Scientist: The target is the Death-on-curing protein from Nocardia, or possibly one domain of it, and the binder is an antibody Fv.

Target sequence: MRPEALIKCNQRVTEGKGAIRDLGLAAAAATRPDQIALGREAYPTPELKAAAVFQSVIRDQPFTEGNKMTAWVAVRLLLNCYGLVPTIEPAAVVTLIDTIATERTEVAWIADQLLVRPR

Starting design: VH: EVTLKESGPALVKPTQTLTLTCTFSGFSLTNSYIFVGWIRQPPGKALEWLANINGNDKKYYNPSLKNRLTISKDTSKNQVVLTMTNMDPVDTATYYCARLVLNLFDVWGQGTMVTVSS VL: DIQMTQSPSSLSASVGDRVTITCLASEDIEKRLAWYQQKPGKAPKLLIYAAKYLYSGVPSRFSGSGSGTDYTLTISSLQPEDFATYYCQQTLSSLLTFGGGTKVEIK

Structure prediction before any mutation:
Amino acid sequence: MRPEALIKCNQRVTEGKGAIRDLGLAAAAATRPDQIALGREAYPTPELKAAAVFQSVIRDQPFTEGNKMTAWVAVRLLLNCYGLVPTIEPAAVVTLIDTIATERTEVAWIADQLLVRPR
Amino acid sequence: EVTLKESGPALVKPTQTLTLTCTFSGFSLTNSYIFVGWIRQPPGKALEWLANINGNDKKYYNPSLKNRLTISKDTSKNQVVLTMTNMDPVDTATYYCARLVLNLFDVWGQGTMVTVSS
Amino acid sequence: DIQMTQSPSSLSASVGDRVTITCLASEDIEKRLAWYQQKPGKAPKLLIYAAKYLYSGVPSRFSGSGSGTDYTLTISSLQPEDFATYYCQQTLSSLLTFGGGTKVEIK
Repeated sequence: MRPEALIKCNQRVTEGKGAIRDLGLAAAAATRPDQIALGREAYPTPELKAAAVFQSVIRDQPFTEGNKMTAWVAVRLLLNCYGLVPTIEPAAVVTLIDTIATERTEVAWIADQLLVRPR
Repeated sequence: EVTLKESGPALVKPTQTLTLTCTFSGFSLTNSYIFVGWIRQPPGKALEWLANINGNDKKYYNPSLKNRLTISKDTSKNQVVLTMTNMDPVDTATYYCARLVLNLFDVWGQGTMVTVSS
Repeated sequence: DIQMTQSPSSLSASVGDRVTITCLASEDIEKRLAWYQQKPGKAPKLLIYAAKYLYSGVPSRFSGSGSGTDYTLTISSLQPEDFATYYCQQTLSSLLTFGGGTKVEIK
């Protein structure tokens, strides 16, 4: 996704009170879904793309506040562009965010937890 | 921690070519949205942008100076190099390198003073 | 090229004063404007992006406003550490341009 879109997500979820802590980390997180490795997309499915940006925002914390909510809104925004929604239960989202923040997690495992479905 | 540091000669004679190196750490120049750029400031005067380069080798030059400027990078060494030809005493300035994201200079080096005189 | 005209070029003020600095763009820059602070002998620091949003660590006495071609930086109550030179920069064009700077001096 574009870095500007991620920044707008943070402005929306913090009602303008959030600020950018590190522009480089914000740009890296937003563009991670589009990374190319060995001549191929590193994240070829929408689920993997969403999981990649989710992990990066939670772990790297590019904003002064609202990183967890920004990460979740970014997942929903990205998947919606593909006609997809996460169906993971709200309580499980909280647990997933905490797990990503505190433990080593693989992007593929995160993508599976989102339970992505057509809208 | 993100840092940048300028290195190069403190004195250059008129007509010579200036070569400046920016060595940075705390980020990689691999994202198409992240640039490293050069800005100069003559003593007591305003900031003037010179050039920038991203990880995909996209380059932008100040149009008034583009005939004199070349920017390049060595991604493996975390370095960006600026060359400026045909130096003149009016080019005496502090030269900064800085990280550029979304056309914003968010982290700056300390600057290096370059004096151009006989 | 987008030219940035900054005014005044210098001003004198006392601690506690409200200070306003103006930046005029040669064309509509769509609120794509940054403000920087530079203290003598130091590199500039980013204060404000997108005309009005404070960068991390910037005191709330700083504010930015404007649209189209006309932009302002305001310091609501000037502090001793705010005596510096301030630069605007348009962020719309990849051919980057700065204003001429405004030096804020103690009266």

Which site on the target is involved?

Colleague: It combines helical residues, including P3, I7, Q11, L23 and T31, with a loop containing A19, I20, R21 and D22. Binder residues carry a VH or VL label, and numbering runs sequentially along each chain. All the structures and binding effects we discuss are inferred by computation, and none is measured.

Scientist: What does VH F35E, in CDR-H1, do to the starting design?

Colleague: It is predicted to diminish binding. VH F35 has no steady contact with the target, and the glutamate design cannot be placed reliably, so contacts don't explain the loss. The ring may support the antibody's own structure. The starting design remains the running best.

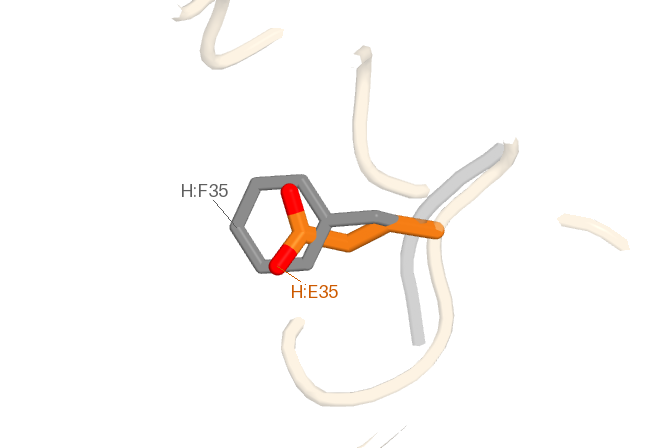
VH F35E is shown with the old side chain gray and the new one orange; target residues, blue in close-ups, are too distant to appear. Here and below, any dashes link polar atoms that lie close in one sampled model; a bond that most other predictions lack is treated as absent in the text.

Scientist: How about VH D106R/VL Y55V, in CDR-H3 and CDR-L2?

Colleague: That pair is predicted to diminish binding greatly. VH D106 rests against target L23, near the like-charged D22, while VL Y55 lies against target I20 and L23. Arginine might seem a better neighbor for D22, but no dependable pose emerges. Its bulk, the loss of the tyrosine ring, or both could be responsible.

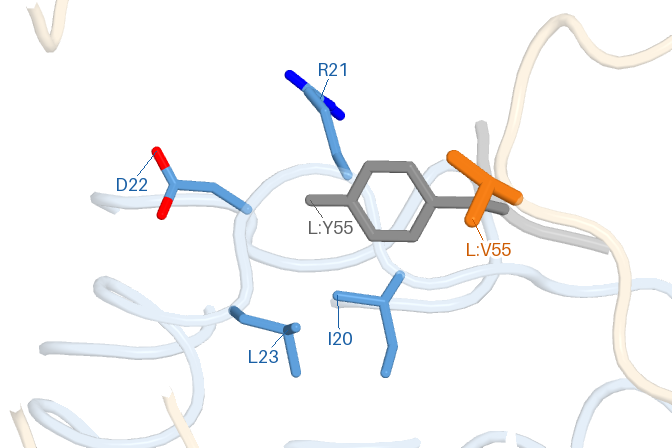
VL Y55V is laid onto the earlier design's pose, beside target I20, R21, D22 and L23.

Scientist: What happens with VH R99K in CDR-H3?

Colleague: Predicted binding diminishes sharply. VH R99 forms a salt bridge with target D22, and the lysine design has no trustworthy placement. Lysine keeps the positive charge, so I infer that arginine's reach or its broad hydrogen-bonding tip also matters.

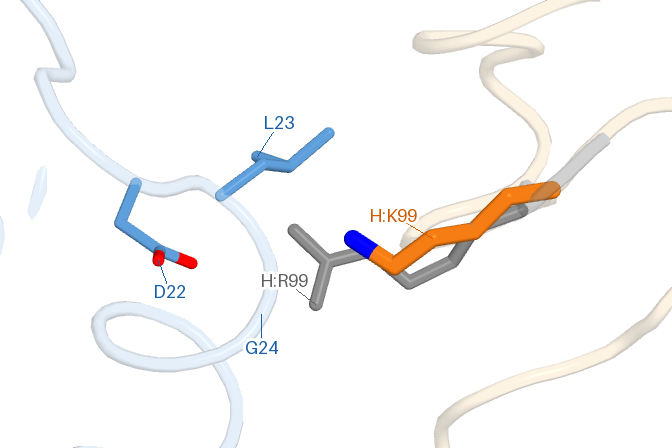
VH R99K appears with target D22, L23 and G24.

Scientist: And VH R99Q/VL Y49H, pairing that position with a framework substitution?

Colleague: Together they are predicted to diminish binding severely, leaving the pose uncertain. Neutral glutamine cannot keep the salt bridge to target D22, and histidine offers a smaller, more polar ring where VL Y49 meets target I20. This design doesn't separate the two effects.

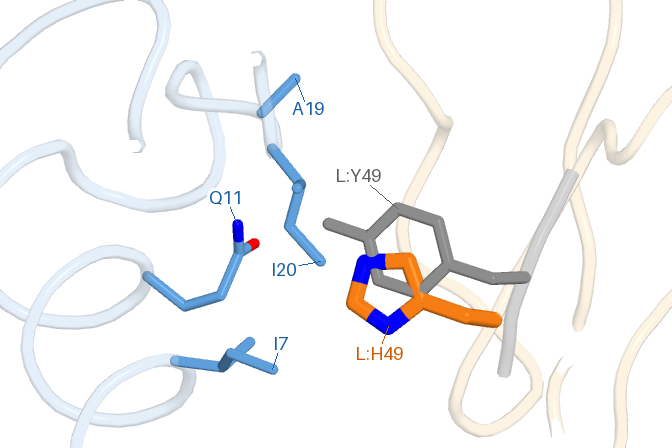
VL Y49H is shown near target I7, Q11, A19 and I20.

Scientist: How does VH Y33M fare in CDR-H1?

Colleague: Binding is predicted to stay about the same. Tyrosine sits against target P3 and T31, whereas methionine keeps only P3, and VH I34 loses its contact with target G24. A flexible hydrophobic side chain seems adequate beside the proline, but the substitution isn't carried forward.

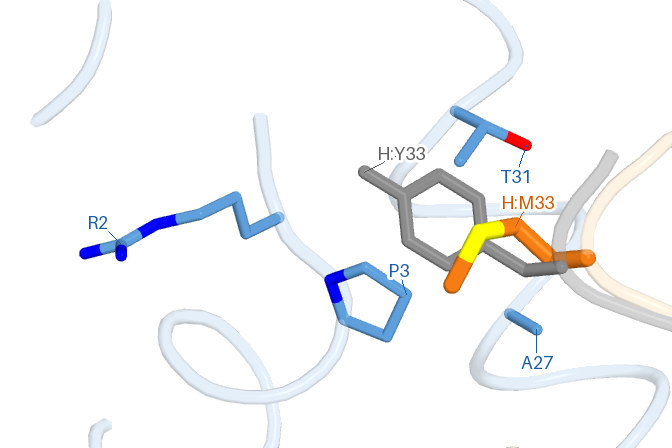
VH Y33M appears beside target R2, P3, A27 and T31.

Scientist: What about VL Y55L in CDR-L2?

Colleague: It leaves predicted binding essentially unchanged. Tyrosine presses against target I20 and L23, while leucine only grazes A19 and I20. The ring's packing therefore looks dispensable here, at least with leucine in its place. The starting design is still the running best.

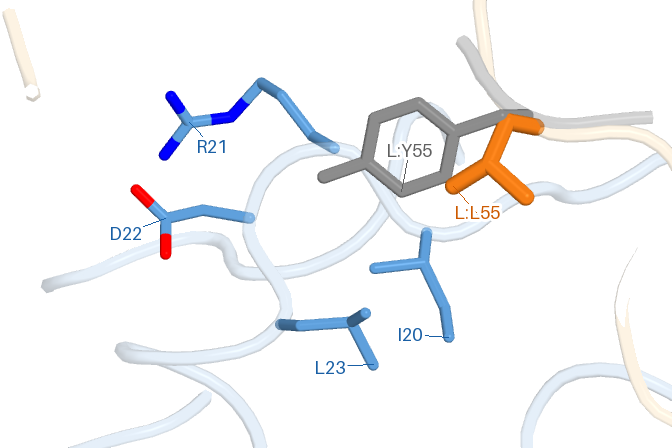
VL Y55L is drawn with target I20, R21, D22 and L23.

Scientist: What comes of VH L104F in CDR-H3?

Colleague: It is predicted to diminish binding by a wide margin. The leucine nestles against target L23, and with phenylalanine the complex has no reliable arrangement. Both are hydrophobic, so shape is the likely problem: a larger, flat ring may not fit where a branched side chain does.

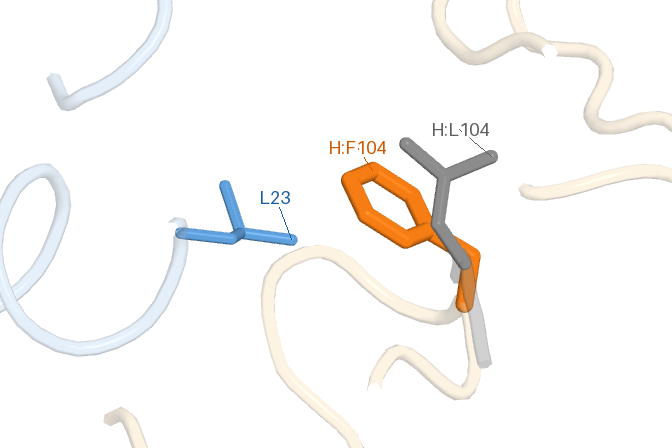
VH L104F is shown next to target L23.

Scientist: And VL L54Y in CDR-L2?

Colleague: This one is predicted to boost binding, and it becomes the running best. Leucine just brushes target A19, while tyrosine lightly touches G18, A19 and I20. Broader coverage of the target loop may help, though such faint contacts make that explanation tentative.

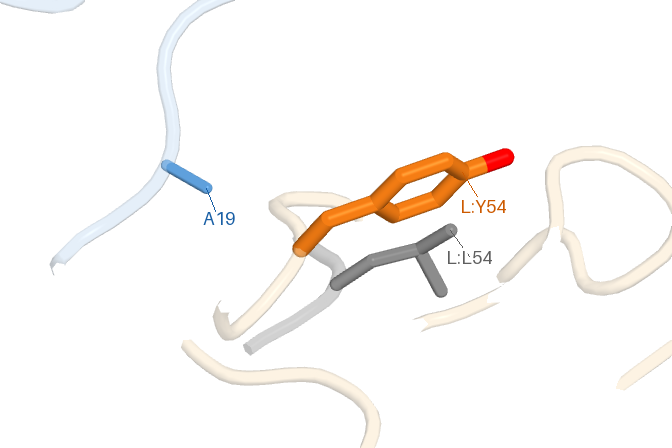
VL L54Y appears alongside target A19.

Scientist: On that background, what does VL Y54L/S94K do, in CDR-L2 and CDR-L3?

Colleague: The prediction is diminished binding, so VL Y54 stays. Restoring leucine shrinks the light loop contact back to target A19, and neither serine nor lysine at VL 94 steadily engages the target. The reversal probably contributes, given the previous design, but the lysine's own effect is unknown.

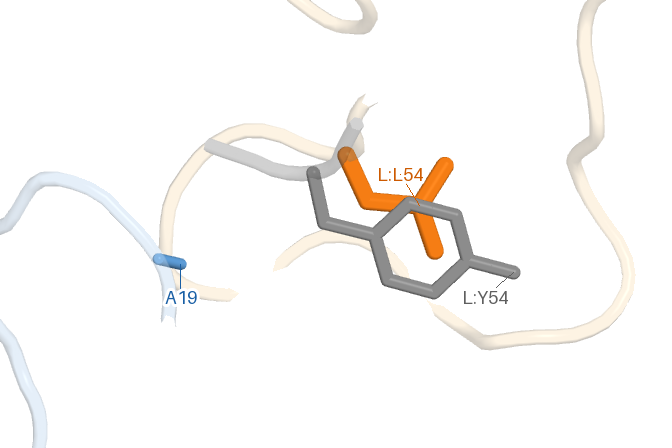
VL Y54L is drawn beside target A19.

Scientist: How does VH V101Y/VL Y53F, in CDR-H3 and CDR-L2, compare?

Colleague: Binding is predicted to diminish greatly, with no convincing pose. In the running best, VH V101 contacts target L23 and VL Y53 lies against target Q11. Tyrosine could crowd L23, while phenylalanine removes a hydroxyl that may suit the polar surroundings of Q11. Neither substitution can be blamed individually.

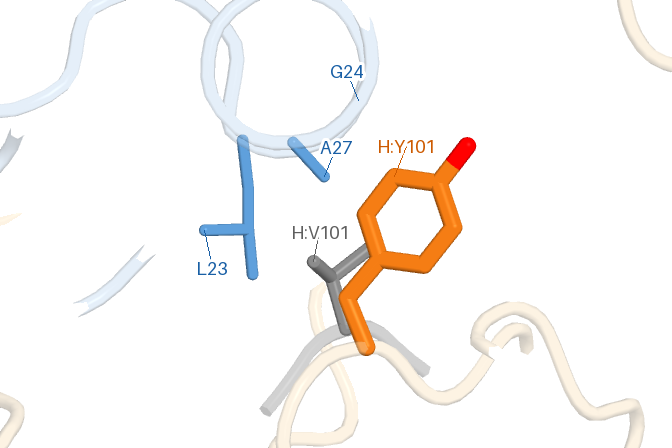
VH V101Y is shown with target L23, G24 and A27.

Scientist: What about VH R99Q by itself?

Colleague: Alone, it is predicted to diminish binding steeply, and the antibody's placement becomes unclear. Glutamine can donate hydrogen bonds but has no charge to pair with target D22. Alongside the lysine result, this suggests the position needs both arginine's charge and its geometry.

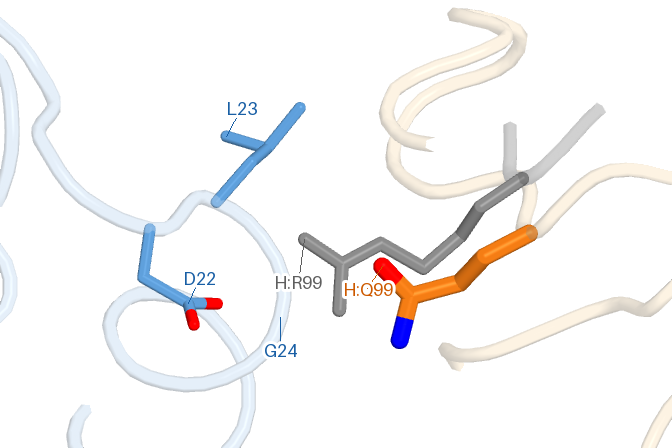
VH R99Q appears near target D22, L23 and G24.

Scientist: What is the effect of VL R32Q/Y49N, in CDR-L1 and the framework?

Colleague: The pair is predicted to diminish binding and isn't kept. In the running best, VL Y49 lies against target I7 and I20 and hydrogen-bonds to Q11. The shorter asparagine only skims I20, although VL Y53 picks up contact with I7. Neither residue at VL 32 makes steady target contact, so losing the tyrosine is a plausible cause, though it isn't isolated here.

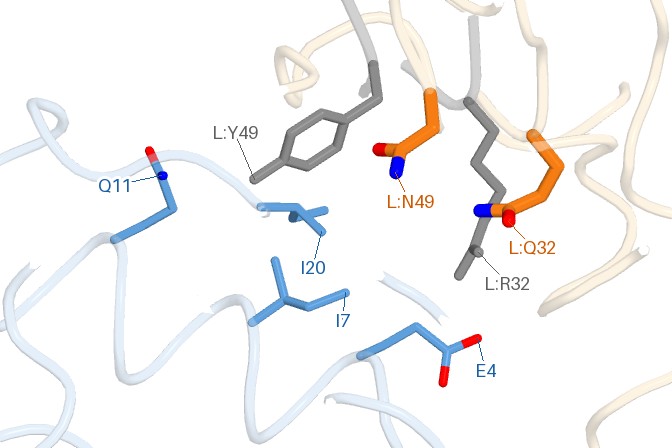
VL R32Q/Y49N is drawn with target E4, I7, Q11 and I20.

Scientist: And VL S56R in CDR-L2?

Colleague: Predicted binding gets a boost, and the substitution joins VL L54Y in the running best. Serine's backbone already hydrogen-bonds to the backbone of target I20. Arginine preserves that bond, adds one to the backbone of target R21 and rests against that residue. Two arginines might be expected to repel, but the added packing and hydrogen bonding appear to outweigh any such cost.

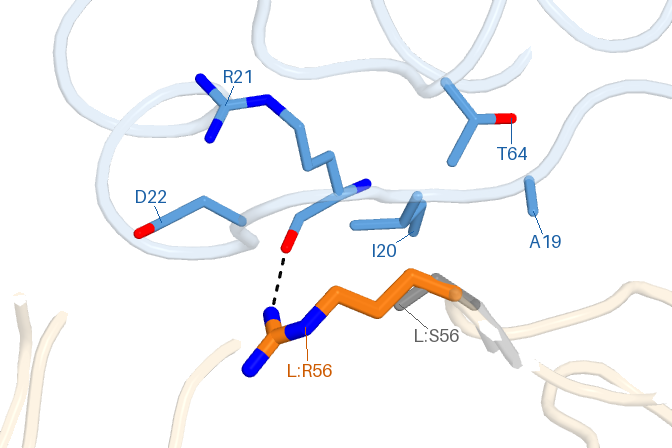
VL S56R is shown among target A19, I20, R21, D22 and T64.

Scientist: What does VH G55A do in CDR-H2?

Colleague: It is predicted to boost binding and is carried forward. Neither glycine nor alanine has a lasting target contact, so the interface offers no direct explanation. Alanine restricts backbone freedom and might steady the antibody loop, but that is conjecture.

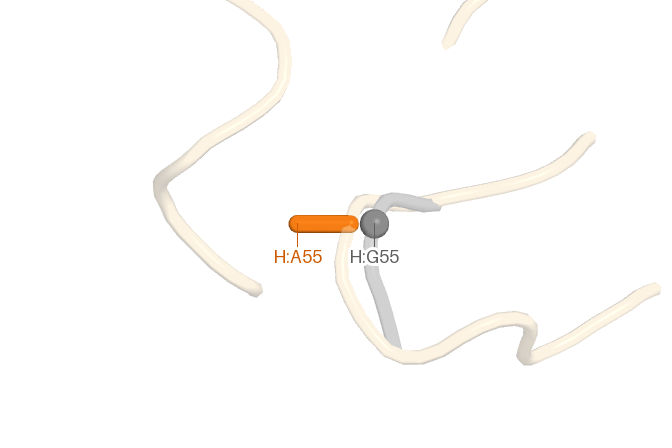
VH G55A is shown with no target residue close enough to draw.

Scientist: How about VH L102N in CDR-H3?

Colleague: That is predicted to diminish binding drastically. Leucine lies against target P3 and E4 in the running best, and the asparagine design yields no credible pose. Asparagine is roughly similar in size but polar, which suggests that this stretch of helix favors a nonpolar partner.

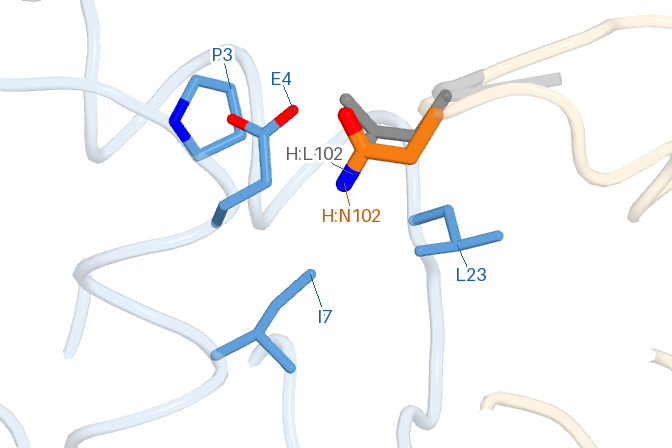
VH L102N appears with target P3, E4, I7 and L23.

Scientist: What happens with VL E30D/R32K in CDR-L1?

Colleague: A boost in binding is predicted, and both enter the running best. Each keeps its charge on a somewhat smaller side chain. Neither position steadily touches the target before or after, so the contacts don't account for the gain, and the credit belongs to the pair.

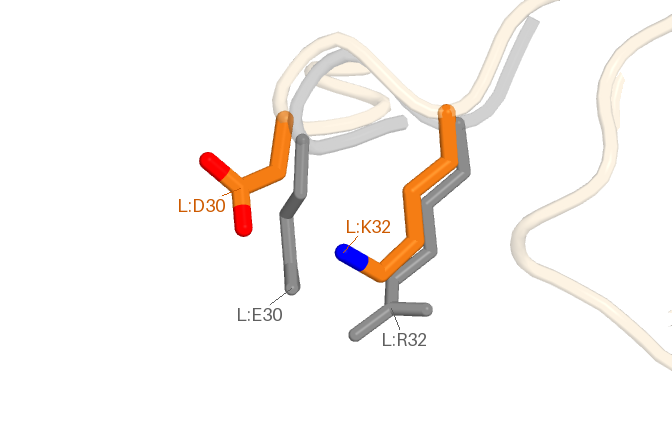
VL E30D/R32K is drawn without target residues, as none lies close enough.

Scientist: And VL Y49V in the framework?

Colleague: It is predicted to diminish binding greatly. Valine still meets target I20 but gives up tyrosine's packing with I7 and hydrogen bond to Q11. VL Y53 gains contact with target I7 while losing G16, VL Y55 loses its packing with target L23, and VH D106 loses a hydrogen bond to the L23 backbone. I infer that the tyrosine helps seat both chains on the site.

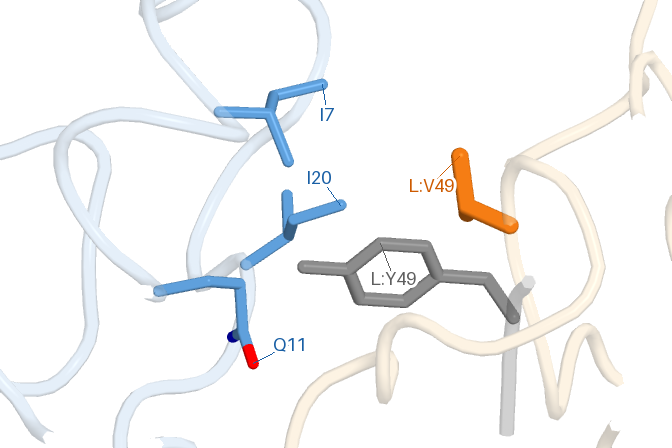
VL Y49V is shown beside target I7, Q11 and I20.

Scientist: Which design is best overall?

Colleague: The one carrying VH G55A and VL E30D/R32K/L54Y/S56R. Together, these substitutions are predicted to boost binding greatly over the start, and the interface is modelled with confidence.

Final design: VH: EVTLKESGPALVKPTQTLTLTCTFSGFSLTNSYIFVGWIRQPPGKALEWLANINANDKKYYNPSLKNRLTISKDTSKNQVVLTMTNMDPVDTATYYCARLVLNLFDVWGQGTMVTVSS VL: DIQMTQSPSSLSASVGDRVTITCLASEDIDKKLAWYQQKPGKAPKLLIYAAKYYYRGVPSRFSGSGSGTDYTLTISSLQPEDFATYYCQQTLSSLLTFGGGTKVEIK

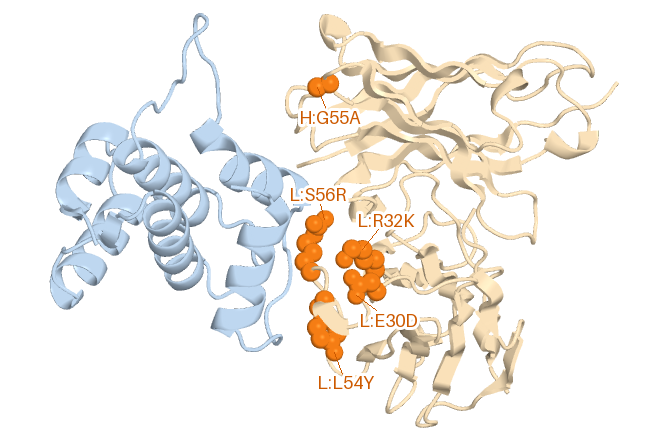
The whole final complex shows the target in pale blue and the binder in pale orange, with side chains that differ from the start as orange spheres.

Scientist: So what does this target want from a binder?

Colleague: The predictions favor arginine at VH 99 to pair with target D22, along with aliphatic side chains in CDR-H3: VH V101 and L104 against target L23, and VH L102 against target P3 and E4. They also favor tyrosine at VL 49, which spans target I7 and I20 and hydrogen-bonds to Q11.

Along the target loop, they favor tyrosine at VL 54 and arginine at VL 56. In the final model, both form backbone hydrogen bonds with target I20, the tyrosine covering A19 and the arginine engaging R21. VH 33 tolerates methionine and VL 55 tolerates leucine, at least in the starting design. VH G55A and the VL E30D/R32K pair bring predicted gains without steady target contact.

The predictions argue against lysine or glutamine at VH 99, phenylalanine at VH 104, asparagine at VH 102, glutamate at VH 35 and a small side chain at VL 49. VH D106R and VH V101Y also call for caution, although each appears only alongside another substitution.